Binder design against a Bacillus nucleotidyltransferase

The starting design is a 79-residue minibinder: QLPEKLVVLQVIPDDDGGPFLKLRDPVSKERFMAPADPDDKIEPGDTLEVTAAERKGNTLYARLQAASSPYTAYLIRIQ

Its target is a nucleotidyltransferase from Bacillus: MLTSEMILNKLEENISTLKEFEVESIGIFGSHARNEAREDSDIDMVVRFKEGKKNFKRFMGLEQFVEELFLKEVDLVSEENVKPEILPYMRKDVKYVKGLQDNI

Co-folded model of the target and the binder:
């Protein structure tokens, strides 16, 4: 059973790979973020790429990477594609990976 | 084995080109990524009819019926 802590820790262990995909921020939301997921639940993730860096190859590669990482279907959504009516619910439970917004 | 319909899950802007799509075959549950027709208004929830298709490895070459006209796209399987 994947908990929100387990998912976030695994992503944080792979920060260098996330940076290679030009990810500015990535987080989980929905049932996994609330630790209410069922065994067959997909993982809901929201991503924002660095300005000018979102393209087909990076989005597809990132989704494949995170699905391989967790051996589960990941429902990866780009932040700008989140519908306004869903945004308040996502904001309520979203948990972001730490360490990506470090501008060193 | 070949999809007859694909449901549009997402339409994703591309900083280097035209938008791309995340698609699902509602029967097999297979998911694909594909370029969108830049001249058509494709929205999440739309169903695209597959009028011809050939599978070659992880790639499906398909003729898709968009709102204004059919177009040919390669679809790369995610799962």
């Amino acid at each position: 059973m994947l908990t929100s802590e387990m998912i976030l820790n695994k992503l944080e262990e792979n920060i260098s790979t996330l940076k290679e995909f030009e990810v500015e921020s990535i987080g989980i939301f929905g049932s996994h973020a609330r630790n209410e997921a069922r065994e067959d639940s997909d993982i809901d993730m929201v991503v924002r790429f660095k300005e000018g860096k979102k393209n087909f190859k990076r989005f597809m590669g990132l989704e494949q990477f995170v699905e391989e990482l967790f051996l589960k279907e990941v429902d990866l959504v780009s932040e700008e594609n989140v519908k306004p009516e869903i945004l308040p619910y996502m904001r309520k439970d979203v948990k972001y990976v730490k360490g990506l917004q470090d501008n060193i | 084995q070949l999809p007859e319909k694909l449901v549009v899950l997402q339409v994703i802007p591309d900083d280097d080109g035209g938008p791309f799509l995340k698609l699902r075959d509602p029967v097999s549950k297979e998911r694909f990524m594909a370029p969108a027709d830049p001249d058509d208004k494709i929205e999440p929830g739309d169903t695209l009819e597959v009028t011809a298709a050939e599978r070659k490895g992880n790639t499906l070459y398909a003729r898709l019926q968009a709102a204004s006209s059919p177009y040919t796209a390669y679809l790369i399987r995610i799962q």

All structures and binding outcomes here are computational predictions, and none comes from an assay.

The binder sets I12, F20, M33 and I76 against a hydrophobic patch formed by target F56, F59 and M60. On one side, its acidic loop, D14 to D16, hydrogen-bonds to target G52 through F56. On the other, binder K22, R24 and R31 form salt bridges among target E63, E67, E73 and D75. Each candidate is made from the parent, the best design so far, and replacement positions always refer to the binder.

1. For binding to the target, F to L at position 20 with A to I at position 34 is predicted to be strongly detrimental. Binder F20 rests against target N55, F56 and F59, while A34 only grazes target F56. The candidate cannot be placed reliably. Losing the aromatic ring is a plausible cause, but neither replacement is tested alone.

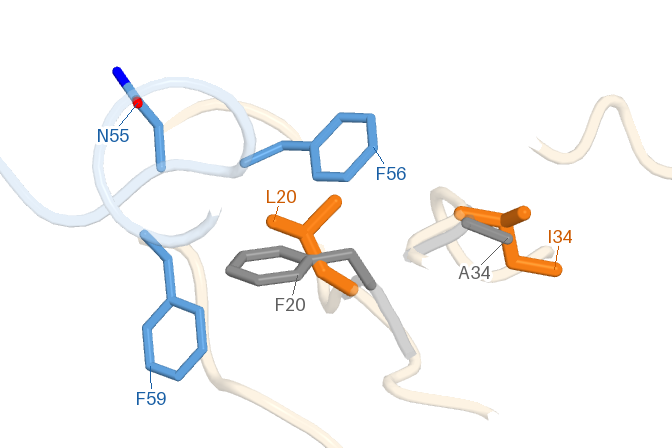
F to L at position 20 and A to I at position 34 are overlaid on the parent's pose near target N55, F56 and F59, with old side chains gray, new ones orange and target residues blue. In every panel, a dashed line is a polar contact in that particular model; the text follows the consensus of the predictions, so the two can differ.

2. The binder is modified through D to K at position 15 and F to Y at position 20, and its predicted affinity falls steeply. Binder D15 hydrogen-bonds to the backbone of target G52, K53 and K54. No dependable complex emerges, perhaps because lysine brings positive charge toward target lysines, or because tyrosine puts a hydroxyl into the hydrophobic patch.

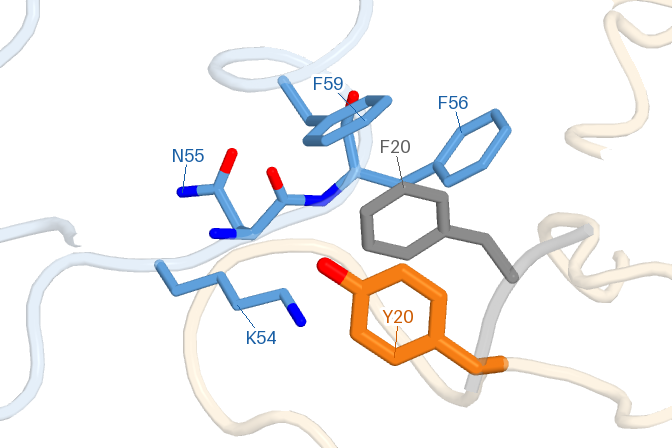
F to Y at position 20 is shown with target K54, N55, F56 and F59.

3. If the binder undergoes D to L at position 14 and R to Y at position 24, its complex is expected to form much less readily. Binder D14 hydrogen-bonds to the backbone of target F56, and R24 pairs with target E73. The new arrangement is uncertain, but leucine's side chain cannot accept a hydrogen bond and tyrosine lacks the positive charge.

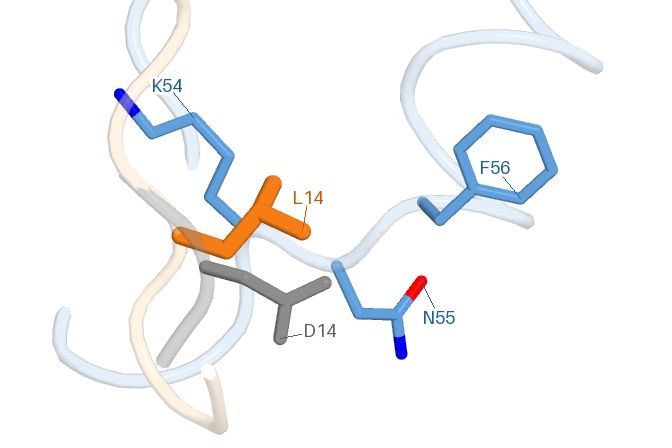
D to L at position 14 is shown with target K54, N55 and F56.

4. The candidate with Q to F at position 10 and M to K at position 33 loses much of its predicted affinity. Binder Q10 hydrogen-bonds to the backbone of target L76, and M33 nestles among target F56, F59 and M60. Its position on the target is now unresolved. Burying a charge is probably costly, as may be losing the glutamine amide.

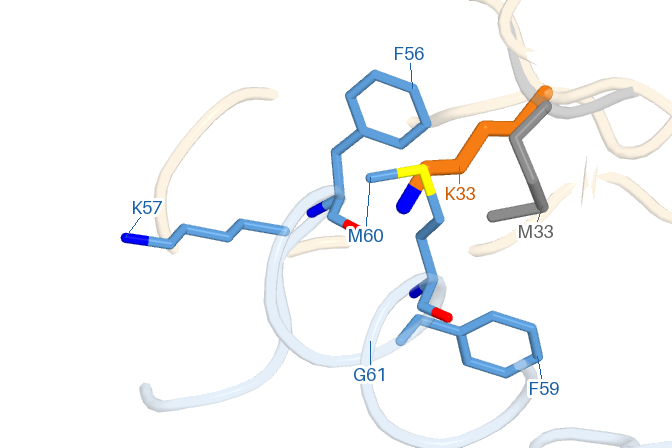
M to K at position 33 is overlaid on the parent's pose near target F56, F59 and M60.

5. D to G at position 15 with R to Q at position 24 leaves the modelled hold on the target far looser than the parent's. No clear binding mode remains. Removing the carboxylate beside target G52 to K54, or the charge facing target E73, could account for this.

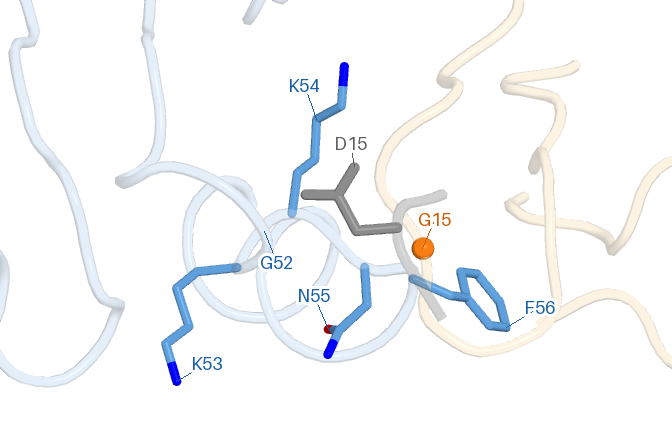
D to G at position 15 is overlaid on the parent's pose near target G52 through F56.

6. The candidate with V to E at position 11 and I to H at position 12 is expected to bind much more weakly than the parent. The backbone of binder V11 bonds to target N81, while I12 leans on target K54 and F59. New contacts cannot be assigned, though polar histidine may suit that nonpolar contact poorly.

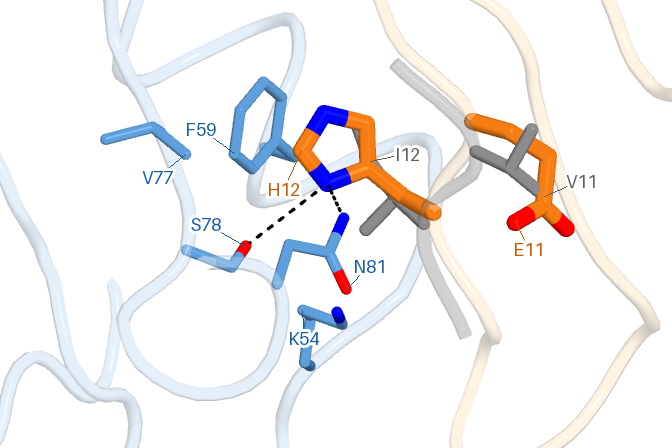
V to E at position 11 and I to H at position 12 appear with target K54, F59 and N81.

7. For binding, D to Y at position 15 with R to N at position 77 is computed to be highly detrimental. The candidate finds no convincing seat. Since binder R77 only brushes target Q64, the likelier cause is a bulky ring replacing the aspartate that fits against target G52 to K54.

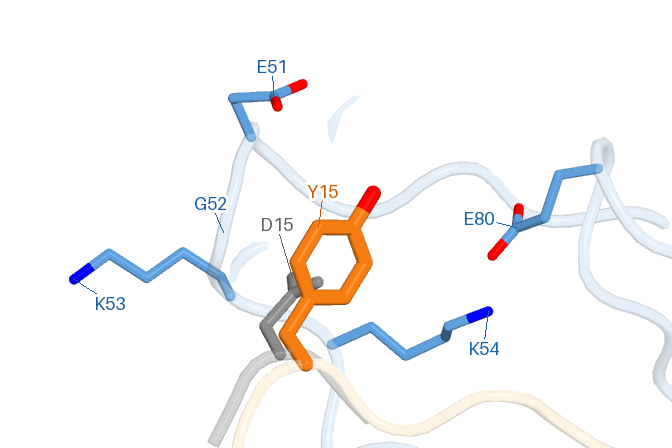
D to Y at position 15 is shown with target G52, K53 and K54.

8. The binder is modified through Q to I at position 10 and M to W at position 33, and its predicted affinity drops sharply. Its placement is uncertain. Isoleucine's side chain cannot hydrogen-bond to target L76, and tryptophan, though hydrophobic, may be too large for the space beside target F56, F59 and M60.

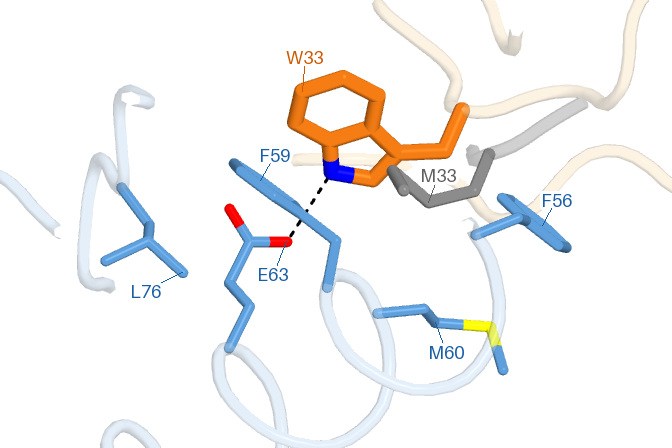
M to W at position 33 is shown with target F56, F59, M60 and E63.

9. If the binder undergoes A to R at position 36 and I to P at position 78, its complex is predicted to form far less readily. Binder A36 has no lasting target contact, and I78 only skims target E63 and Q64. These contacts do not explain why the candidate lacks a reliable fit.

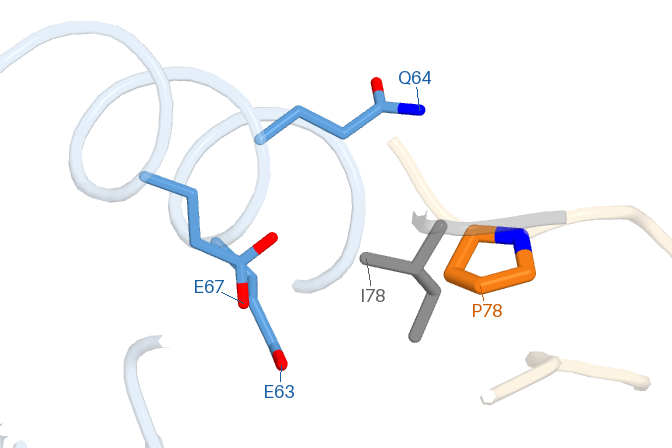
I to P at position 78 is overlaid on the parent's pose near target E63, Q64 and E67.

10. The candidate with D to S at position 15 and Q to V at position 79 loses predicted affinity heavily. No trustworthy complex results. Binder Q79 is marginal to target E67 and E73, which suggests that even small, polar serine cannot stand in for D15.

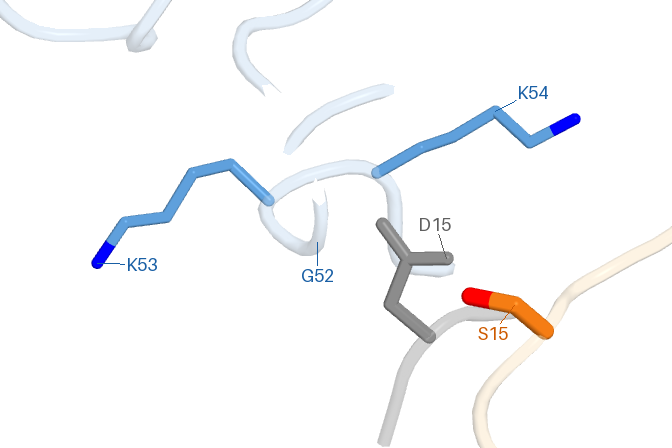
D to S at position 15 is shown with target G52, K53 and K54.

11. P to A at position 13 with P to L at position 35 leaves the modelled hold tighter than the parent's. Binder P13 lightly meets target K54, E80 and N81, and alanine still grazes the first two. Position 35, in the third strand, has no persistent target contact before or after. Contacts explain little, but removing prolines may let the backbone settle more favorably. This candidate becomes the parent.

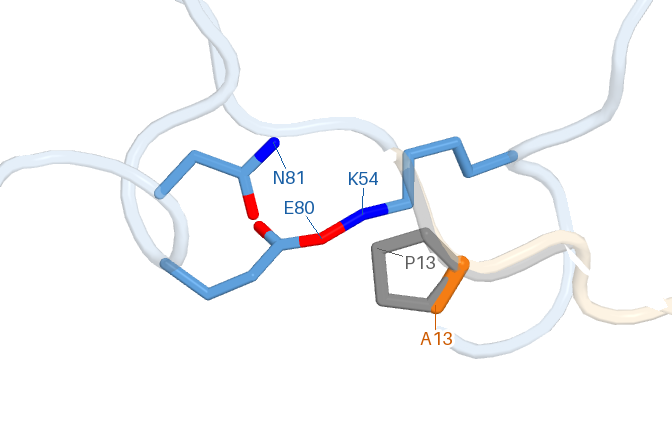
P to A at position 13 is shown with target K54, E80 and N81.

12. The candidate with Q to V at position 10 and R to E at position 31 is expected to bind far more weakly than the parent. Binder R31 forms salt bridges with target E63, E67 and E73, so glutamate would probably be repelled. Valine also lacks the amide of Q10, which now bonds to target L76 and N81. The resulting geometry is unresolved.

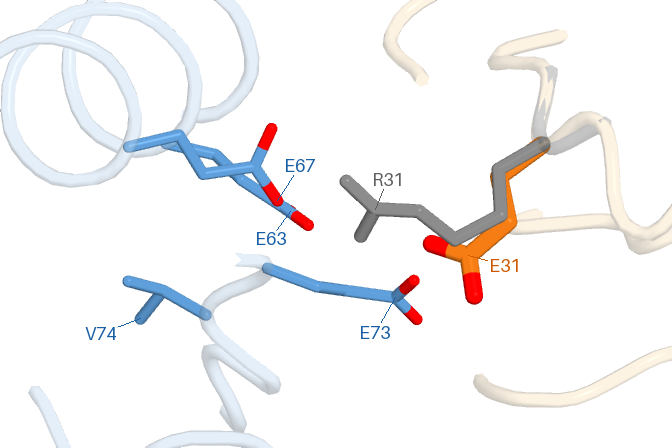
R to E at position 31 is overlaid on the parent's pose near target E63, E67 and E73.

13. For binding, F to L at position 20 with A to I at position 34, now made on the current parent, is predicted to be strongly detrimental. As in candidate 1, no credible placement appears, consistent with a need for the ring against target F56 and F59.

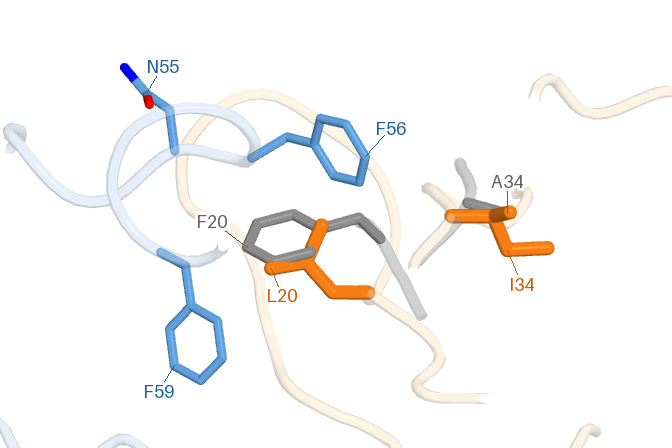
F to L at position 20 and A to I at position 34 appear with target N55, F56 and F59.

14. The binder is modified through P to V at position 44 and A to G at position 66, and its predicted affinity rises greatly. Neither loop position keeps contact with the target before or after. Elsewhere, binder Y74 takes over from I76 against target F56 and M60, and the backbone of binder L75 gains a hydrogen bond to target Q64. Altered loop flexibility may let the C-terminal segment shift, though neither replacement can be credited alone. This candidate becomes the parent.

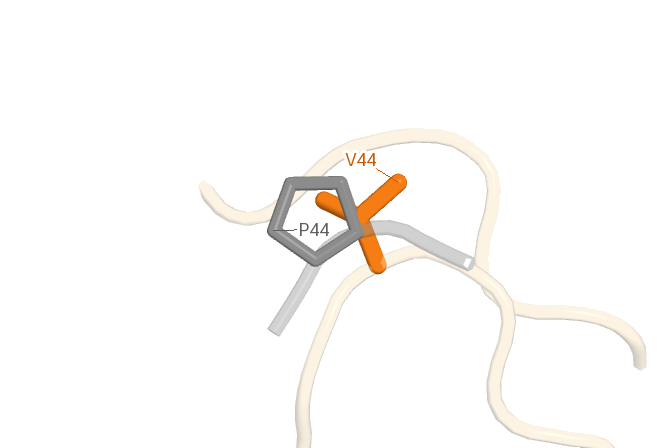
P to V at position 44 is shown, with no target residue near enough to draw.

15. If the binder undergoes M to F at position 33 and I to V at position 76, its complex is expected to form about as readily. Phenylalanine keeps methionine's contacts with target F56, F59 and M60 and also reaches target E63. Valine, like isoleucine, lies against target E63 and bonds through its backbone to target Q64. Both seem tolerated, but the parent is retained.

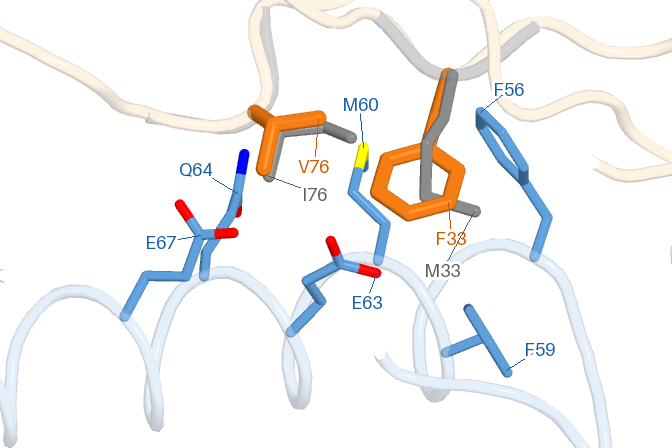
M to F at position 33 and I to V at position 76 appear with target F56, F59, M60, E63 and Q64.

16. The candidate with I to V at position 76 and R to K at position 77 loses predicted affinity. Binder R77 rests on target L71 and hydrogen-bonds to its backbone, and lysine does neither. Backbone bonding to target Q64 moves from binder positions 75 and 76 to 77, while binder I78 meets target L71 and K72. Since valine is tolerated in candidate 15, losing arginine is the likelier cause.

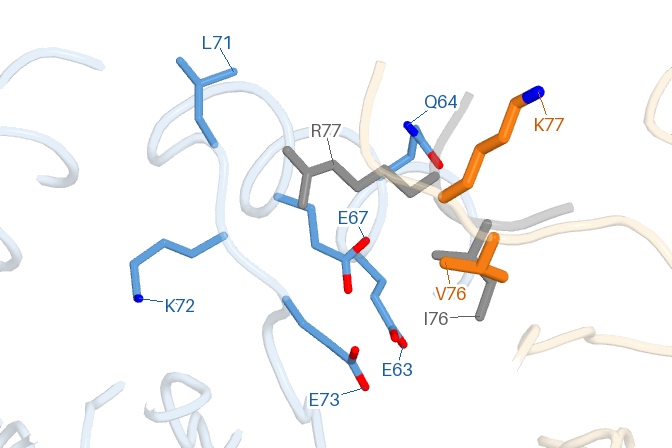
I to V at position 76 and R to K at position 77 appear with target E63, Q64 and L71.

17. I to V at position 12 with R to H at position 77 leaves the modelled hold far looser than the parent's. The shorter valine keeps target K54 but loses target F59, and histidine gives up target L71. Binder I76 displaces Y74 on the hydrophobic patch and binder L75 loses its bond to target Q64, apparently undoing the shift seen in candidate 14.

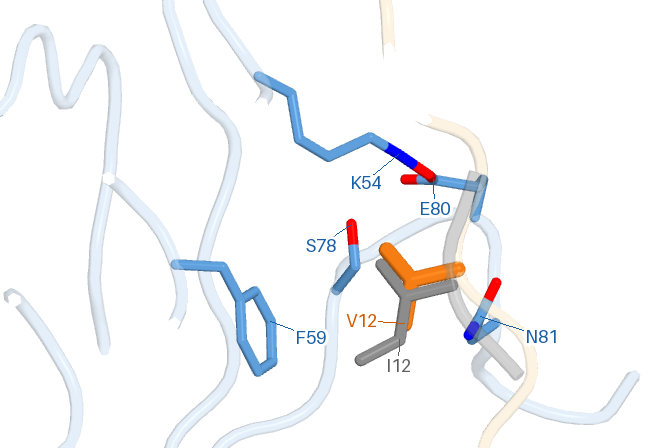
I to V at position 12 is shown with target K54 and F59.

18. The candidate with D to L at position 14 and I to R at position 76 is expected to bind much more weakly than the parent. Leucine touches target K54, N55 and F56 but loses the hydrogen bond to the F56 backbone. Arginine gains salt bridges to target E63 and E67, yet binder Q10 and V11 lose their contacts with target L76, V77 and N81. The losses appear to outweigh the new charge pairs.

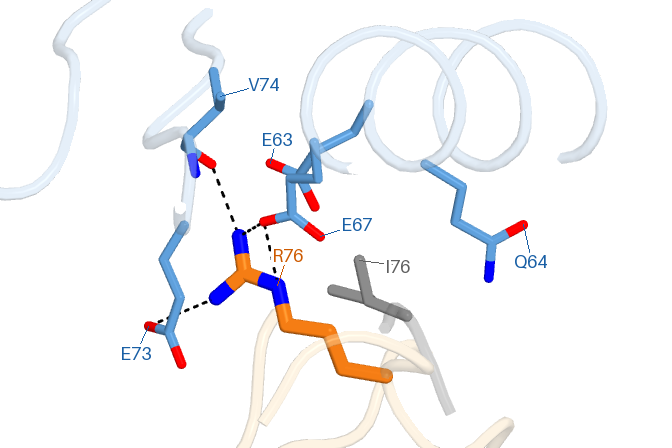
I to R at position 76 is shown with target E63, E67 and V74.

The best design is candidate 14, which carries A13, L35, V44 and G66 and is predicted to bind far better than the start: QLPEKLVVLQVIADDDGGPFLKLRDPVSKERFMALADPDDKIEVGDTLEVTAAERKGNTLYARLQGASSPYTAYLIRIQ

Its interface is modelled with confidence. In this complex, the backbone of binder A13 bonds to target K54, and binder L35 reaches target F56.

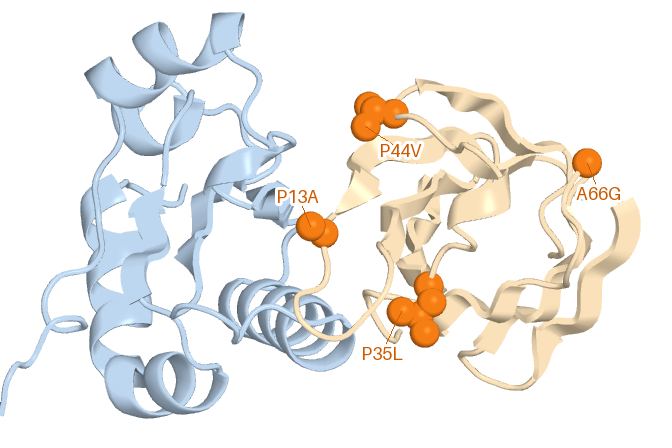
The whole final complex is shown with the target pale blue, the binder pale orange and side chains that differ from the start as orange spheres.

The predictions favor nonpolar cover for target F56, F59 and M60: isoleucine at binder position 12, phenylalanine at 20, methionine or phenylalanine at 33, leucine at 35 and tyrosine at 74. Around this patch they favor aspartates at 14 and 15 for the backbone of target G52 to F56, glutamine at 10 for target D75 and L76, lysine at 22 and arginine at 31 for the target's glutamates, and arginine at 77 for target L71. Because replacements come in pairs, these individual preferences are inferences.

The predicted gains come from pairs that remove prolines outside the main contacts and leave those side chains intact. The changes to avoid are reversing interface charges, replacing the aspartates at 14 and 15, shrinking the side chains at 12 and 20, and putting lysine or tryptophan at 33.